# Mutational analysis of a minibinder against a DUF3467 domain-containing protein

The target is a DUF3467 domain-containing protein from the Bacteroidota/Chlorobiota group, and the sequence used here may represent one domain of it. Its binding site consists mainly of β-strand residues, flanked by helix and loop residues. The binder is a 68-residue minibinder.

Target sequence: MSTVHRYVIFGPDTALAQMPAKVLEAVKPKFSYEYNSQTTGDIVVVSVYEEYERSSNSTVTLTTVIEKNSKFVRVQLKKAGGRIGFRGSSIREEQNIESGFLEFVMDFADRHGCSMQKDTSADDTEE

Starting binder: GPPELLYTIEDEEGNTVRYYQAGPDARRVAEAAARRLRAEGVEAELDDDNIIRISDEDFRRYLARLFQ

Structure prediction before any mutation:
């Protein structure tokens, strides 16, 4: 079981339009794919990141989905591997690929006058 | 650096899905992708720029599976 975290970002259209490409440039994925609609200009980028996590001696995989339309950007994240569950009650956490990705997105949003809201309505996906 | 473009799937209207990955032989990956599409019954044409061209209908079905 894994948990999908979702965020919605609102802000100036010029900033929203840049976000998919800027994330791809800043955080180097193992692979990604990008859908572009010719009709709407909508963009969906799916990226998979891999990182070795020393604390768990394992490979951590992060899958991200960035969806941009004319109104907002939606970001979804799913982490697999690494620290399993909440055995580490300590949030004295090691910086990991998920936190680094989120910090980049939050920083970008803040710098460009965007607001970022967590979407709690979709906190569990059975897969 | 940033991941490199491997291939593009494009429909007749210009909608695209572009695939990026660090390090692999892009032409070999594009050829394998085209072969897999053909094995699934898609009329796929791979050009010299690693663009796999398919019909609008096949693209819609492809997208539905991709984002399932």
């Amino acid at each position: 079981m894994s948990t999908v975290h979702r965020y919605v970002i609102f802000g100036p259209d010029t900033a929203l339009a840049q976000m998919p490409a800027k994330v791809l440039e800043a955080v180097k994925p193992k692979f990604s794919y990008e859908y572009n609609s010719q009709t709407t200009g909508d963009i969906v980028v799916v990226s998979v990141y891999e990182e070795y996590e020393r604390s768990s001696n394992s490979t951590v995989t992060l899958t991200t989905v960035i969806e941009k339309n004319s109104k907002f950007v939606r970001v979804q994240l799913k982490k697999a591997g690494g620290r399993i569950g909440f055995r580490g009650s300590s949030i004295r956490e090691e910086q990991n690929i998920e936190s680094g990705f989120l910090e980049f997105v939050m920083d970008f949003a803040d710098r460009h006058g965007c607001s970022m809201q967590k979407d709690t309505s979709a906190d569990d996906t059975e897969e | 650096g940033p991941p490199e473009l491997l291939y593009t799937i494009e429909d007749e209207e210009g909608n695209t899905v572009r695939y990026y990955q660090a390090g692999p032989d892009a032409r070999r990956v594009a050829e394998a992708a085209a072969r897999r599409l053909r094995a699934e019954g898609v009329e796929a044409e791979l050009d010299d720029d690693n663009i796999i061209r398919i019909s609008d209908e096949d693209f819609r079905r492809y997208l539905a599976r991709l984002f399932q």

In the starting model, binder strand 2 pairs with a target strand, with T16, R18 and Y20 forming backbone hydrogen bonds to target N36, E34 and S32, respectively. Binder V17 and Y19, together with F59, L63, L66 and F67 of helix 2, cover target Y33 and Y35.

All structures are computed, and each effect comes from comparing predicted interfaces rather than from measurement. Mutations are always in the binder, and each design is compared with the parent sequence, meaning the best design up to that point.

## R18L/L63K/L66F

The modeled change is R18L/L63K/L66F, and it appears to impair binding. In the parent sequence, R18 pairs with target E34, while L63 and L66 rest against target Y35 and Y33, respectively. The mutant cannot be placed reliably, and the three effects cannot be separated.

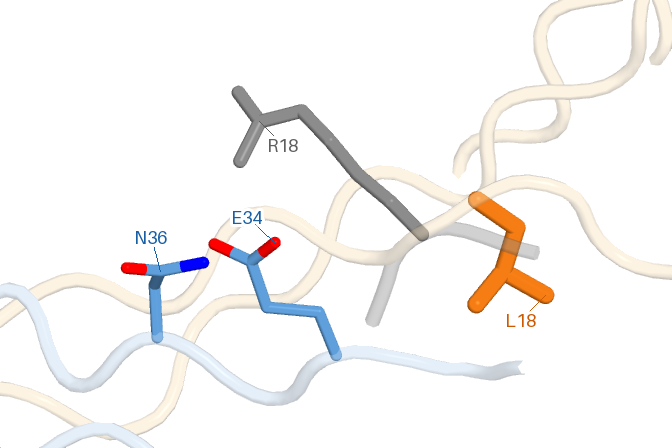
R18L overlaid on the parent pose near target E34 and N36, with the old side chain gray, the new one orange and target residues blue. These views use one predicted model apiece and draw its polar contacts as dashes; the text counts only contacts that most of the models share.

## R18E

Relative to the parent sequence, R18E gives a poorer predicted binder, with no dependable pose. Glutamate could still supply the backbone hydrogen bond to target E34, so the side chain probably matters, perhaps because a positive charge suits this acidic neighbor.

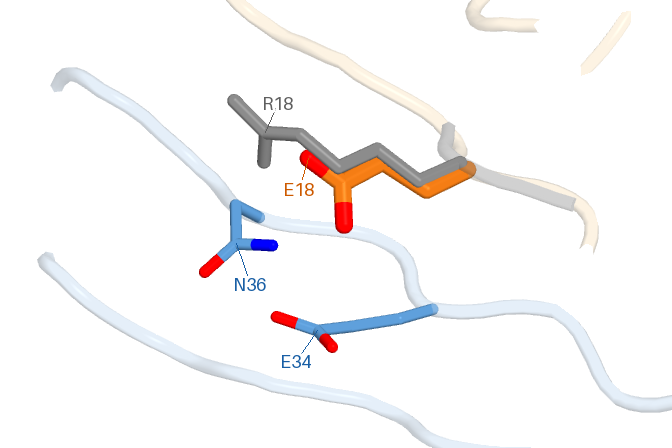
R18E overlaid on the parent pose, with target E34 and N36.

## R18G

The computed outcome of R18G is negative for binding, and the pairing with target E34 becomes uncertain. Glycine introduces no opposing charge, which suggests that losing arginine is itself costly, although added strand flexibility may contribute.

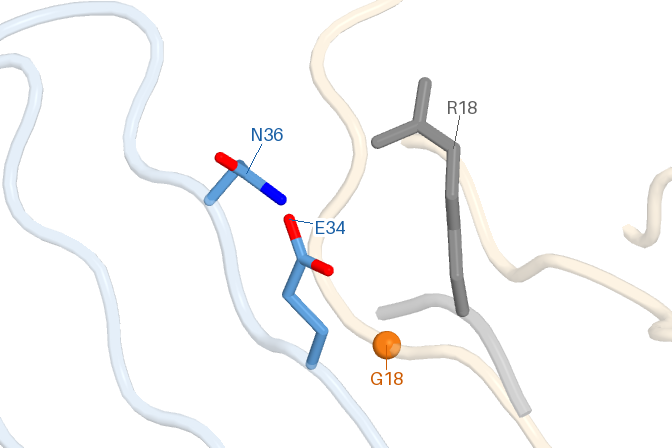
R18G superimposed on the parent pose beside target E34 and N36.

## V17W

When V17W is modeled, it appears to weaken binding. V17 on strand 2 lies against target Y33 and Y35, whereas the mutant has no well-defined placement. A compact, β-branched side chain probably fits these rings better than a bulky indole.

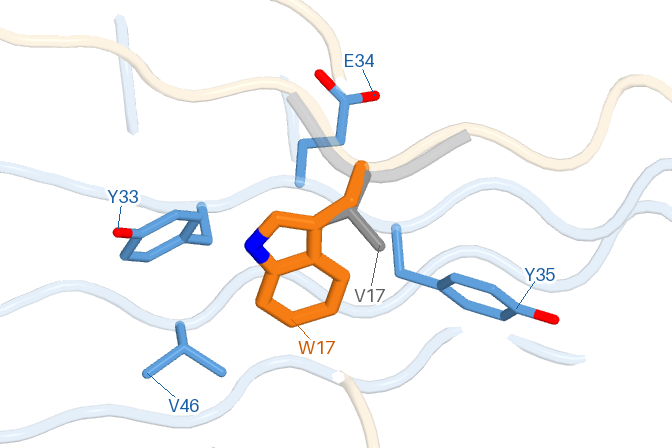
V17W with target Y33, E34, Y35 and V46.

## V29A

Compared with the parent sequence, V29A makes a better predicted binder and is carried forward. Neither valine nor alanine at this helix 1 position maintains contact with the target, so the contacts do not explain the gain.

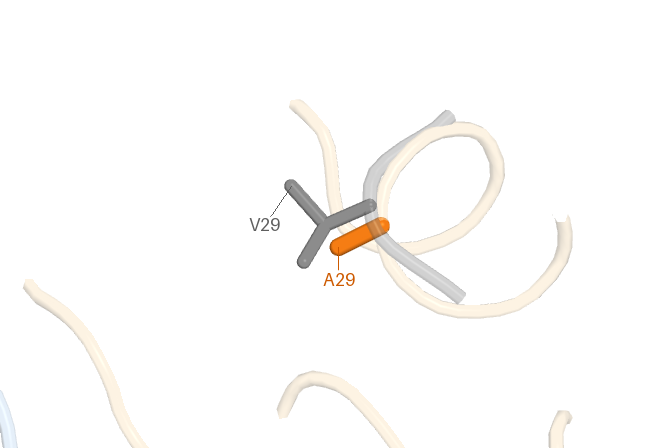
V29A, with no target residue close enough to draw.

## E13S/N15L/F67Y

For E13S/N15L/F67Y, the computed outcome is strongly negative. In the parent sequence, loop residue E13 grazes target Q38 and T39, N15 hydrogen-bonds to the backbone of target Q38, and F67 meets target Y33, Y35 and V44. Leucine lacks asparagine's polar amide and tyrosine adds a hydroxyl, but the mutant's pose is unresolved and no single cause is isolated.

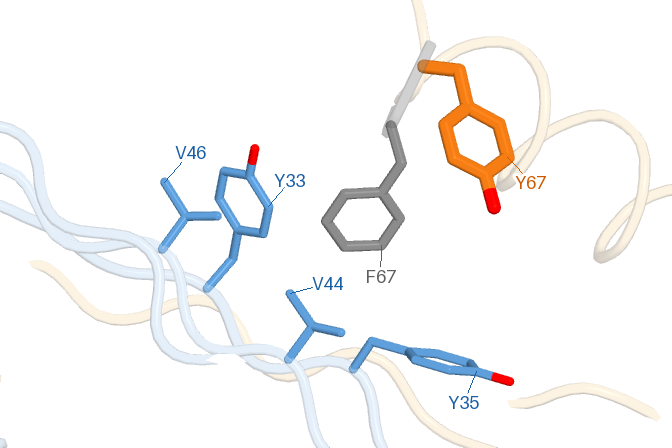
F67Y overlaid on the parent pose, with target Y33, Y35, V44 and V46.

## P3L/R18Y/L66H

Modeling P3L/R18Y/L66H suggests severely impaired binding, with no reliable complex. The mutations affect three regions at once: P3 against target L24 and P29, R18 opposite target E34, and L66 against target Y33. Arginine loss may again contribute, as may placing a more polar histidine at a packing position.

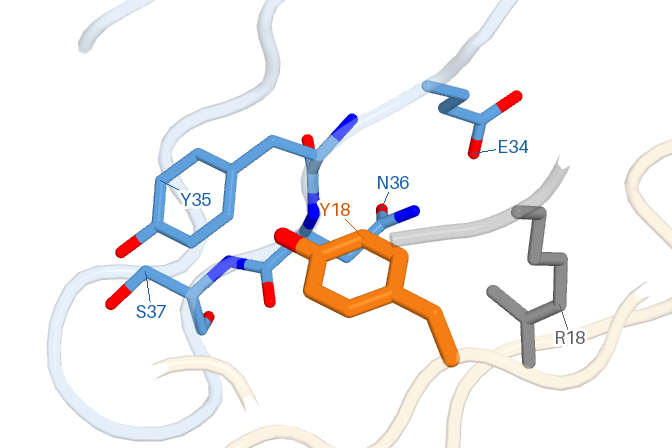
R18Y laid onto the parent pose, with target E34, Y35, N36 and S37.

## D56S

Relative to the parent sequence, D56S gives a roughly equivalent predicted binder and is not retained. This helix 2 position has no persistent target contact before or after mutation, consistent with its charge mattering little.

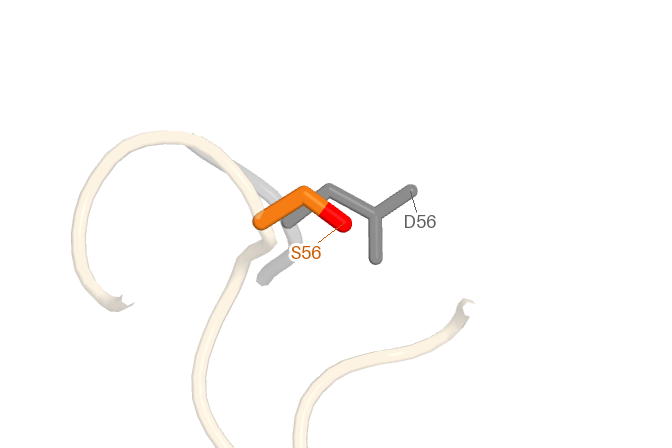
D56S, with no target residue within drawing distance.

## N15H/A22G/F59E

The computed effect of N15H/A22G/F59E is strongly negative, and the binding mode is uncertain. In the parent sequence, N15 and loop residue A22 bond to the backbones of target Q38 and K30, respectively, while F59 contacts target Y35. Replacing that aromatic contact with a carboxylate is plausibly costly, though either other mutation could also be responsible.

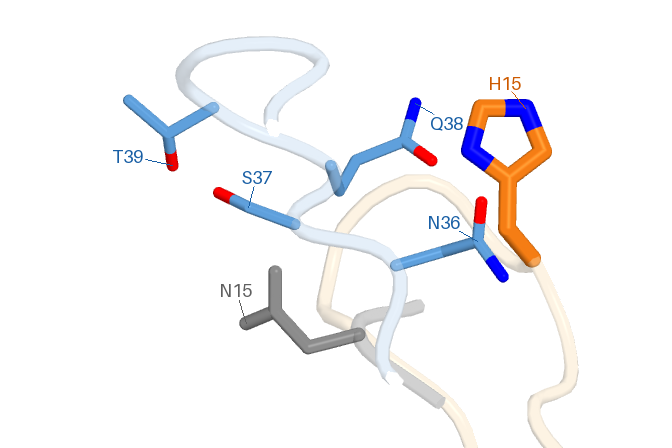
N15H overlaid on the parent pose, with target N36, S37, Q38 and T39.

## L5P/E13D/I51T

Here L5P/E13D/I51T is modeled, and it appears to enhance binding greatly, so all three mutations are kept. Binder positions 5, in a loop, and 51, in strand 4, have no lasting target contact before or after. E13 brushes target Q38 and T39, and the shorter D13 only the former.

Elsewhere, R18 gains a salt bridge to target E34, F67 reaches target V46, and P3 loses target P29. These shifts suggest a subtly reseated binder, but no individual mutation can be credited.

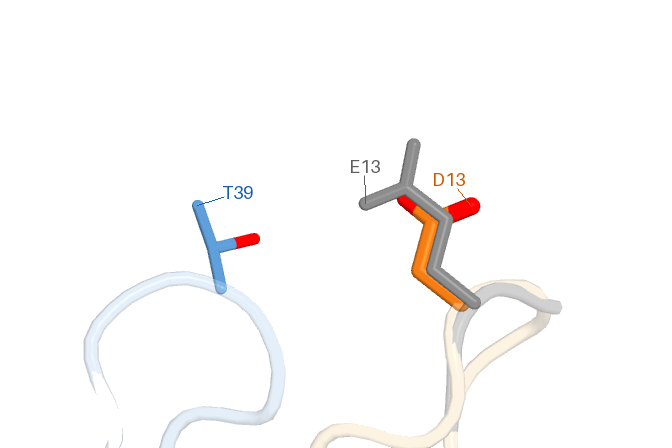
E13D with target T39.

## F67Y

Against the parent sequence, F67Y alone makes a far poorer predicted binder. F67 contacts target Y33, Y35, V44 and V46, of which tyrosine retains only V44. The added hydroxyl is probably difficult to accommodate in this largely nonpolar patch.

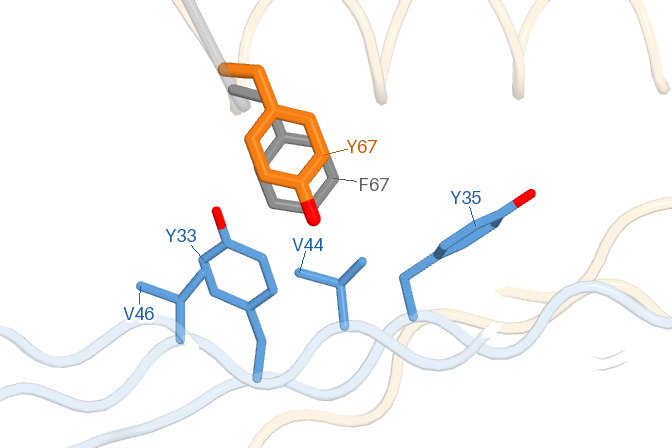
F67Y with target Y33, Y35, V44 and V46.

## L63V

The computed outcome of L63V is positive for binding, and the mutation joins the parent sequence. Both side chains rest on target Y35, so the contacts alone do not explain the gain. The smaller valine may let helix 2 settle more comfortably while preserving hydrophobic contact.

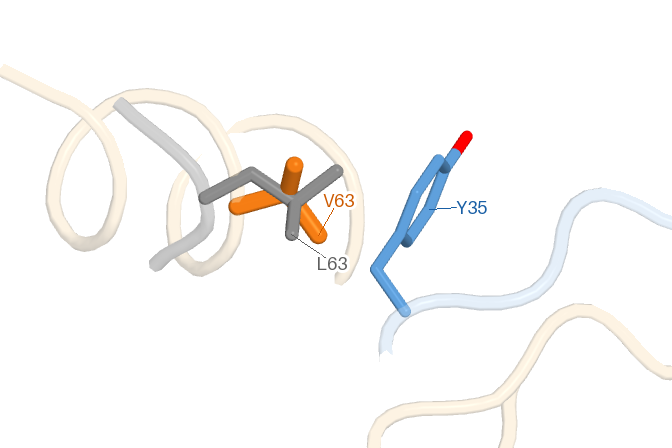
L63V with target Y35.

## Y20D/A22G/F67Y

As modeled, Y20D/A22G/F67Y appears to impair binding greatly and leaves no trustworthy pose. In the parent sequence, Y20 contacts target L24 and S32 and pairs with the latter's backbone, A22 skims target K30, and F67 meets target Y33, Y35 and V44. Aspartate removes an aromatic packing surface, but F67Y, already damaging alone, may account for the result.

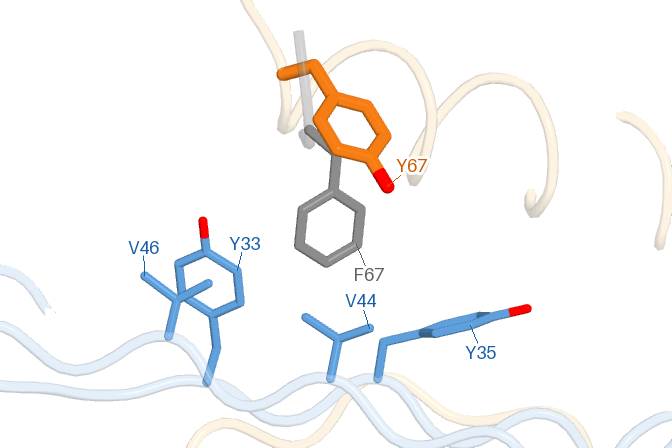
F67Y superimposed on the parent pose beside target Y33, Y35, V44 and V46.

## N15Y

Relative to the parent sequence, N15Y yields a much poorer predicted binder whose placement is uncertain. The small amide of N15 seems well suited to hydrogen-bonding with the backbone of target Q38. That inference also fits the combined designs containing leucine or histidine here.

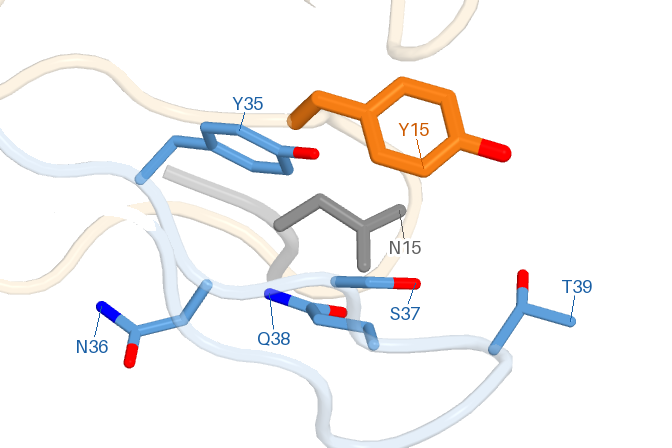
N15Y with target Y35, N36, S37, Q38 and T39.

## D13A/R18S/Y20F

The computed result for D13A/R18S/Y20F is strongly negative, with no settled pose. D13 only grazes target Q38, whereas R18 forms a salt bridge with target E34 that serine cannot reproduce. Phenylalanine keeps the ring of Y20, which contacts target L24 and S32, but lacks its hydroxyl. Loss of the salt bridge is a plausible cause, though it is not isolated.

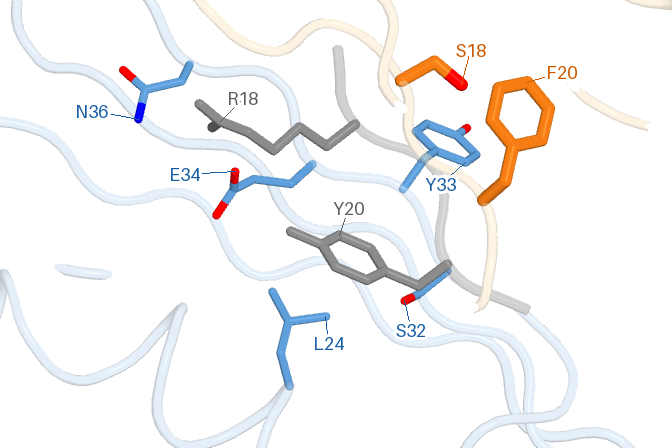
Y20F and R18S overlaid on the parent pose, with target L24, S32, Y33, E34 and N36.

## V17N

The mutation modeled here is V17N, and it appears to weaken binding sharply. A polar amide replaces the hydrocarbon lying against target Y33 and Y35, and no reliable complex emerges. Together with V17W, this suggests that the position needs both modest size and hydrophobicity.

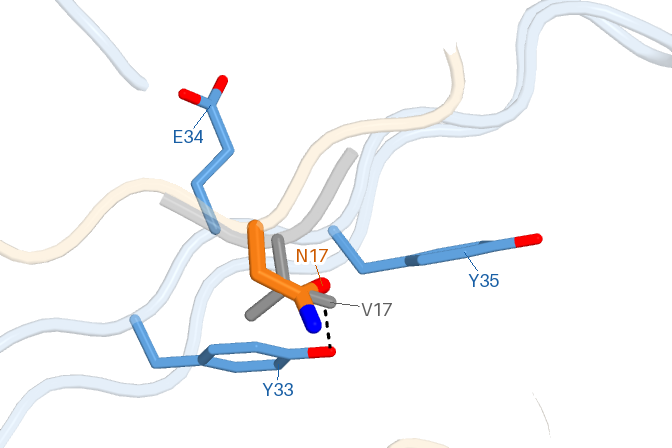
V17N with target Y33, E34 and Y35.

## Q21R

Compared with the parent sequence, Q21R makes a far poorer predicted binder. This loop position still contacts target F31, but Y20 loses its packing against target S32, while G1 gains a backbone hydrogen bond to target E25. The longer, charged side chain may disturb the adjoining strand, although these changes hardly explain so large an effect.

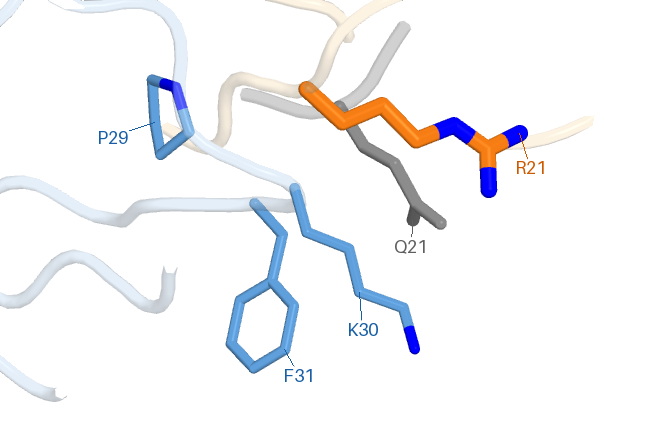
Q21R with target P29, K30 and F31.

## P3I

For P3I, the computed outcome is strongly negative. Loop residue P3 lies against target L24 and E25, whereas isoleucine keeps only the first contact, and V17 also loses target Y33. Proline's rigid ring may position the N-terminal loop in a way that supports the wider interface.

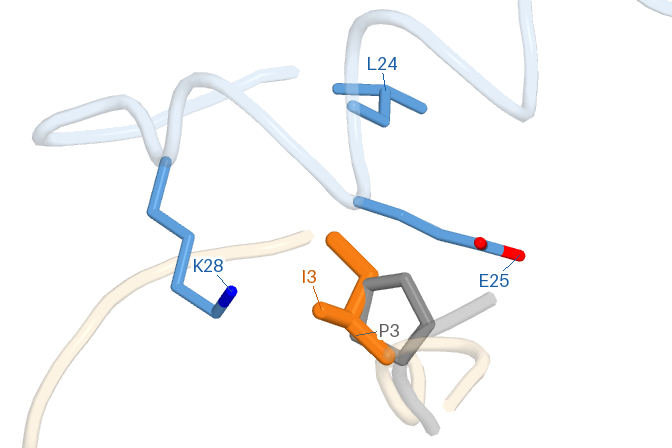
P3I with target L24, E25 and K28.

## The resulting design and the target's preferences

The best design is L5P/E13D/V29A/I51T/L63V. It is predicted to bind far better than the starting binder, and its interface is modeled with confidence.

Final binder: GPPEPLYTIEDEDGNTVRYYQAGPDARRAAEAAARRLRAEGVEAELDDDNTIRISDEDFRRYVARLFQ

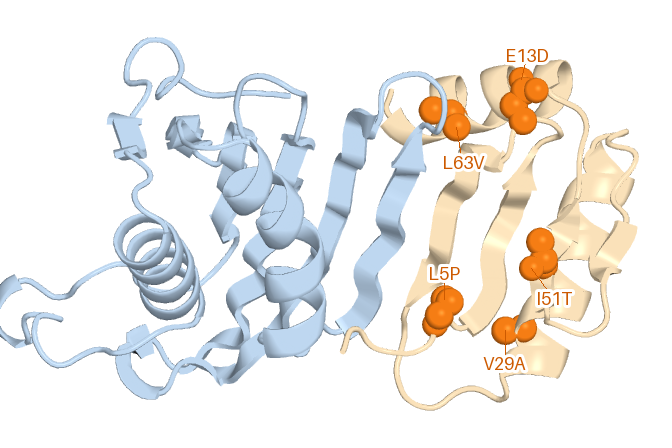
The whole final complex, with the target pale blue, the binder pale orange and side chains that differ from the start as orange spheres.

The predictions favor a binder strand that pairs through positions 16, 18 and 20 with target N36, E34 and S32. Along it, they prefer asparagine at 15 for the backbone of target Q38, a compact hydrophobic valine at 17 for target Y33 and Y35, and positively charged arginine at 18 opposite target E34. Y19 and Y20 add aromatic packing, although neither is mutated alone. At the margins, P3 suits the target helix and neutral Q21 suits target F31.

On helix 2, the models favor a nonpolar face of F59, V63, L66 and F67 over target Y33, Y35 and V44, with valine preferred to leucine at 63. They argue against a hydroxyl on F67, a large ring at 15, bulk or polarity at 17, arginine at 21, and the loss of R18 or P3. The predicted gains come from preserving these interface residues while making a conservative change at 63 and mutating positions with little or no target contact.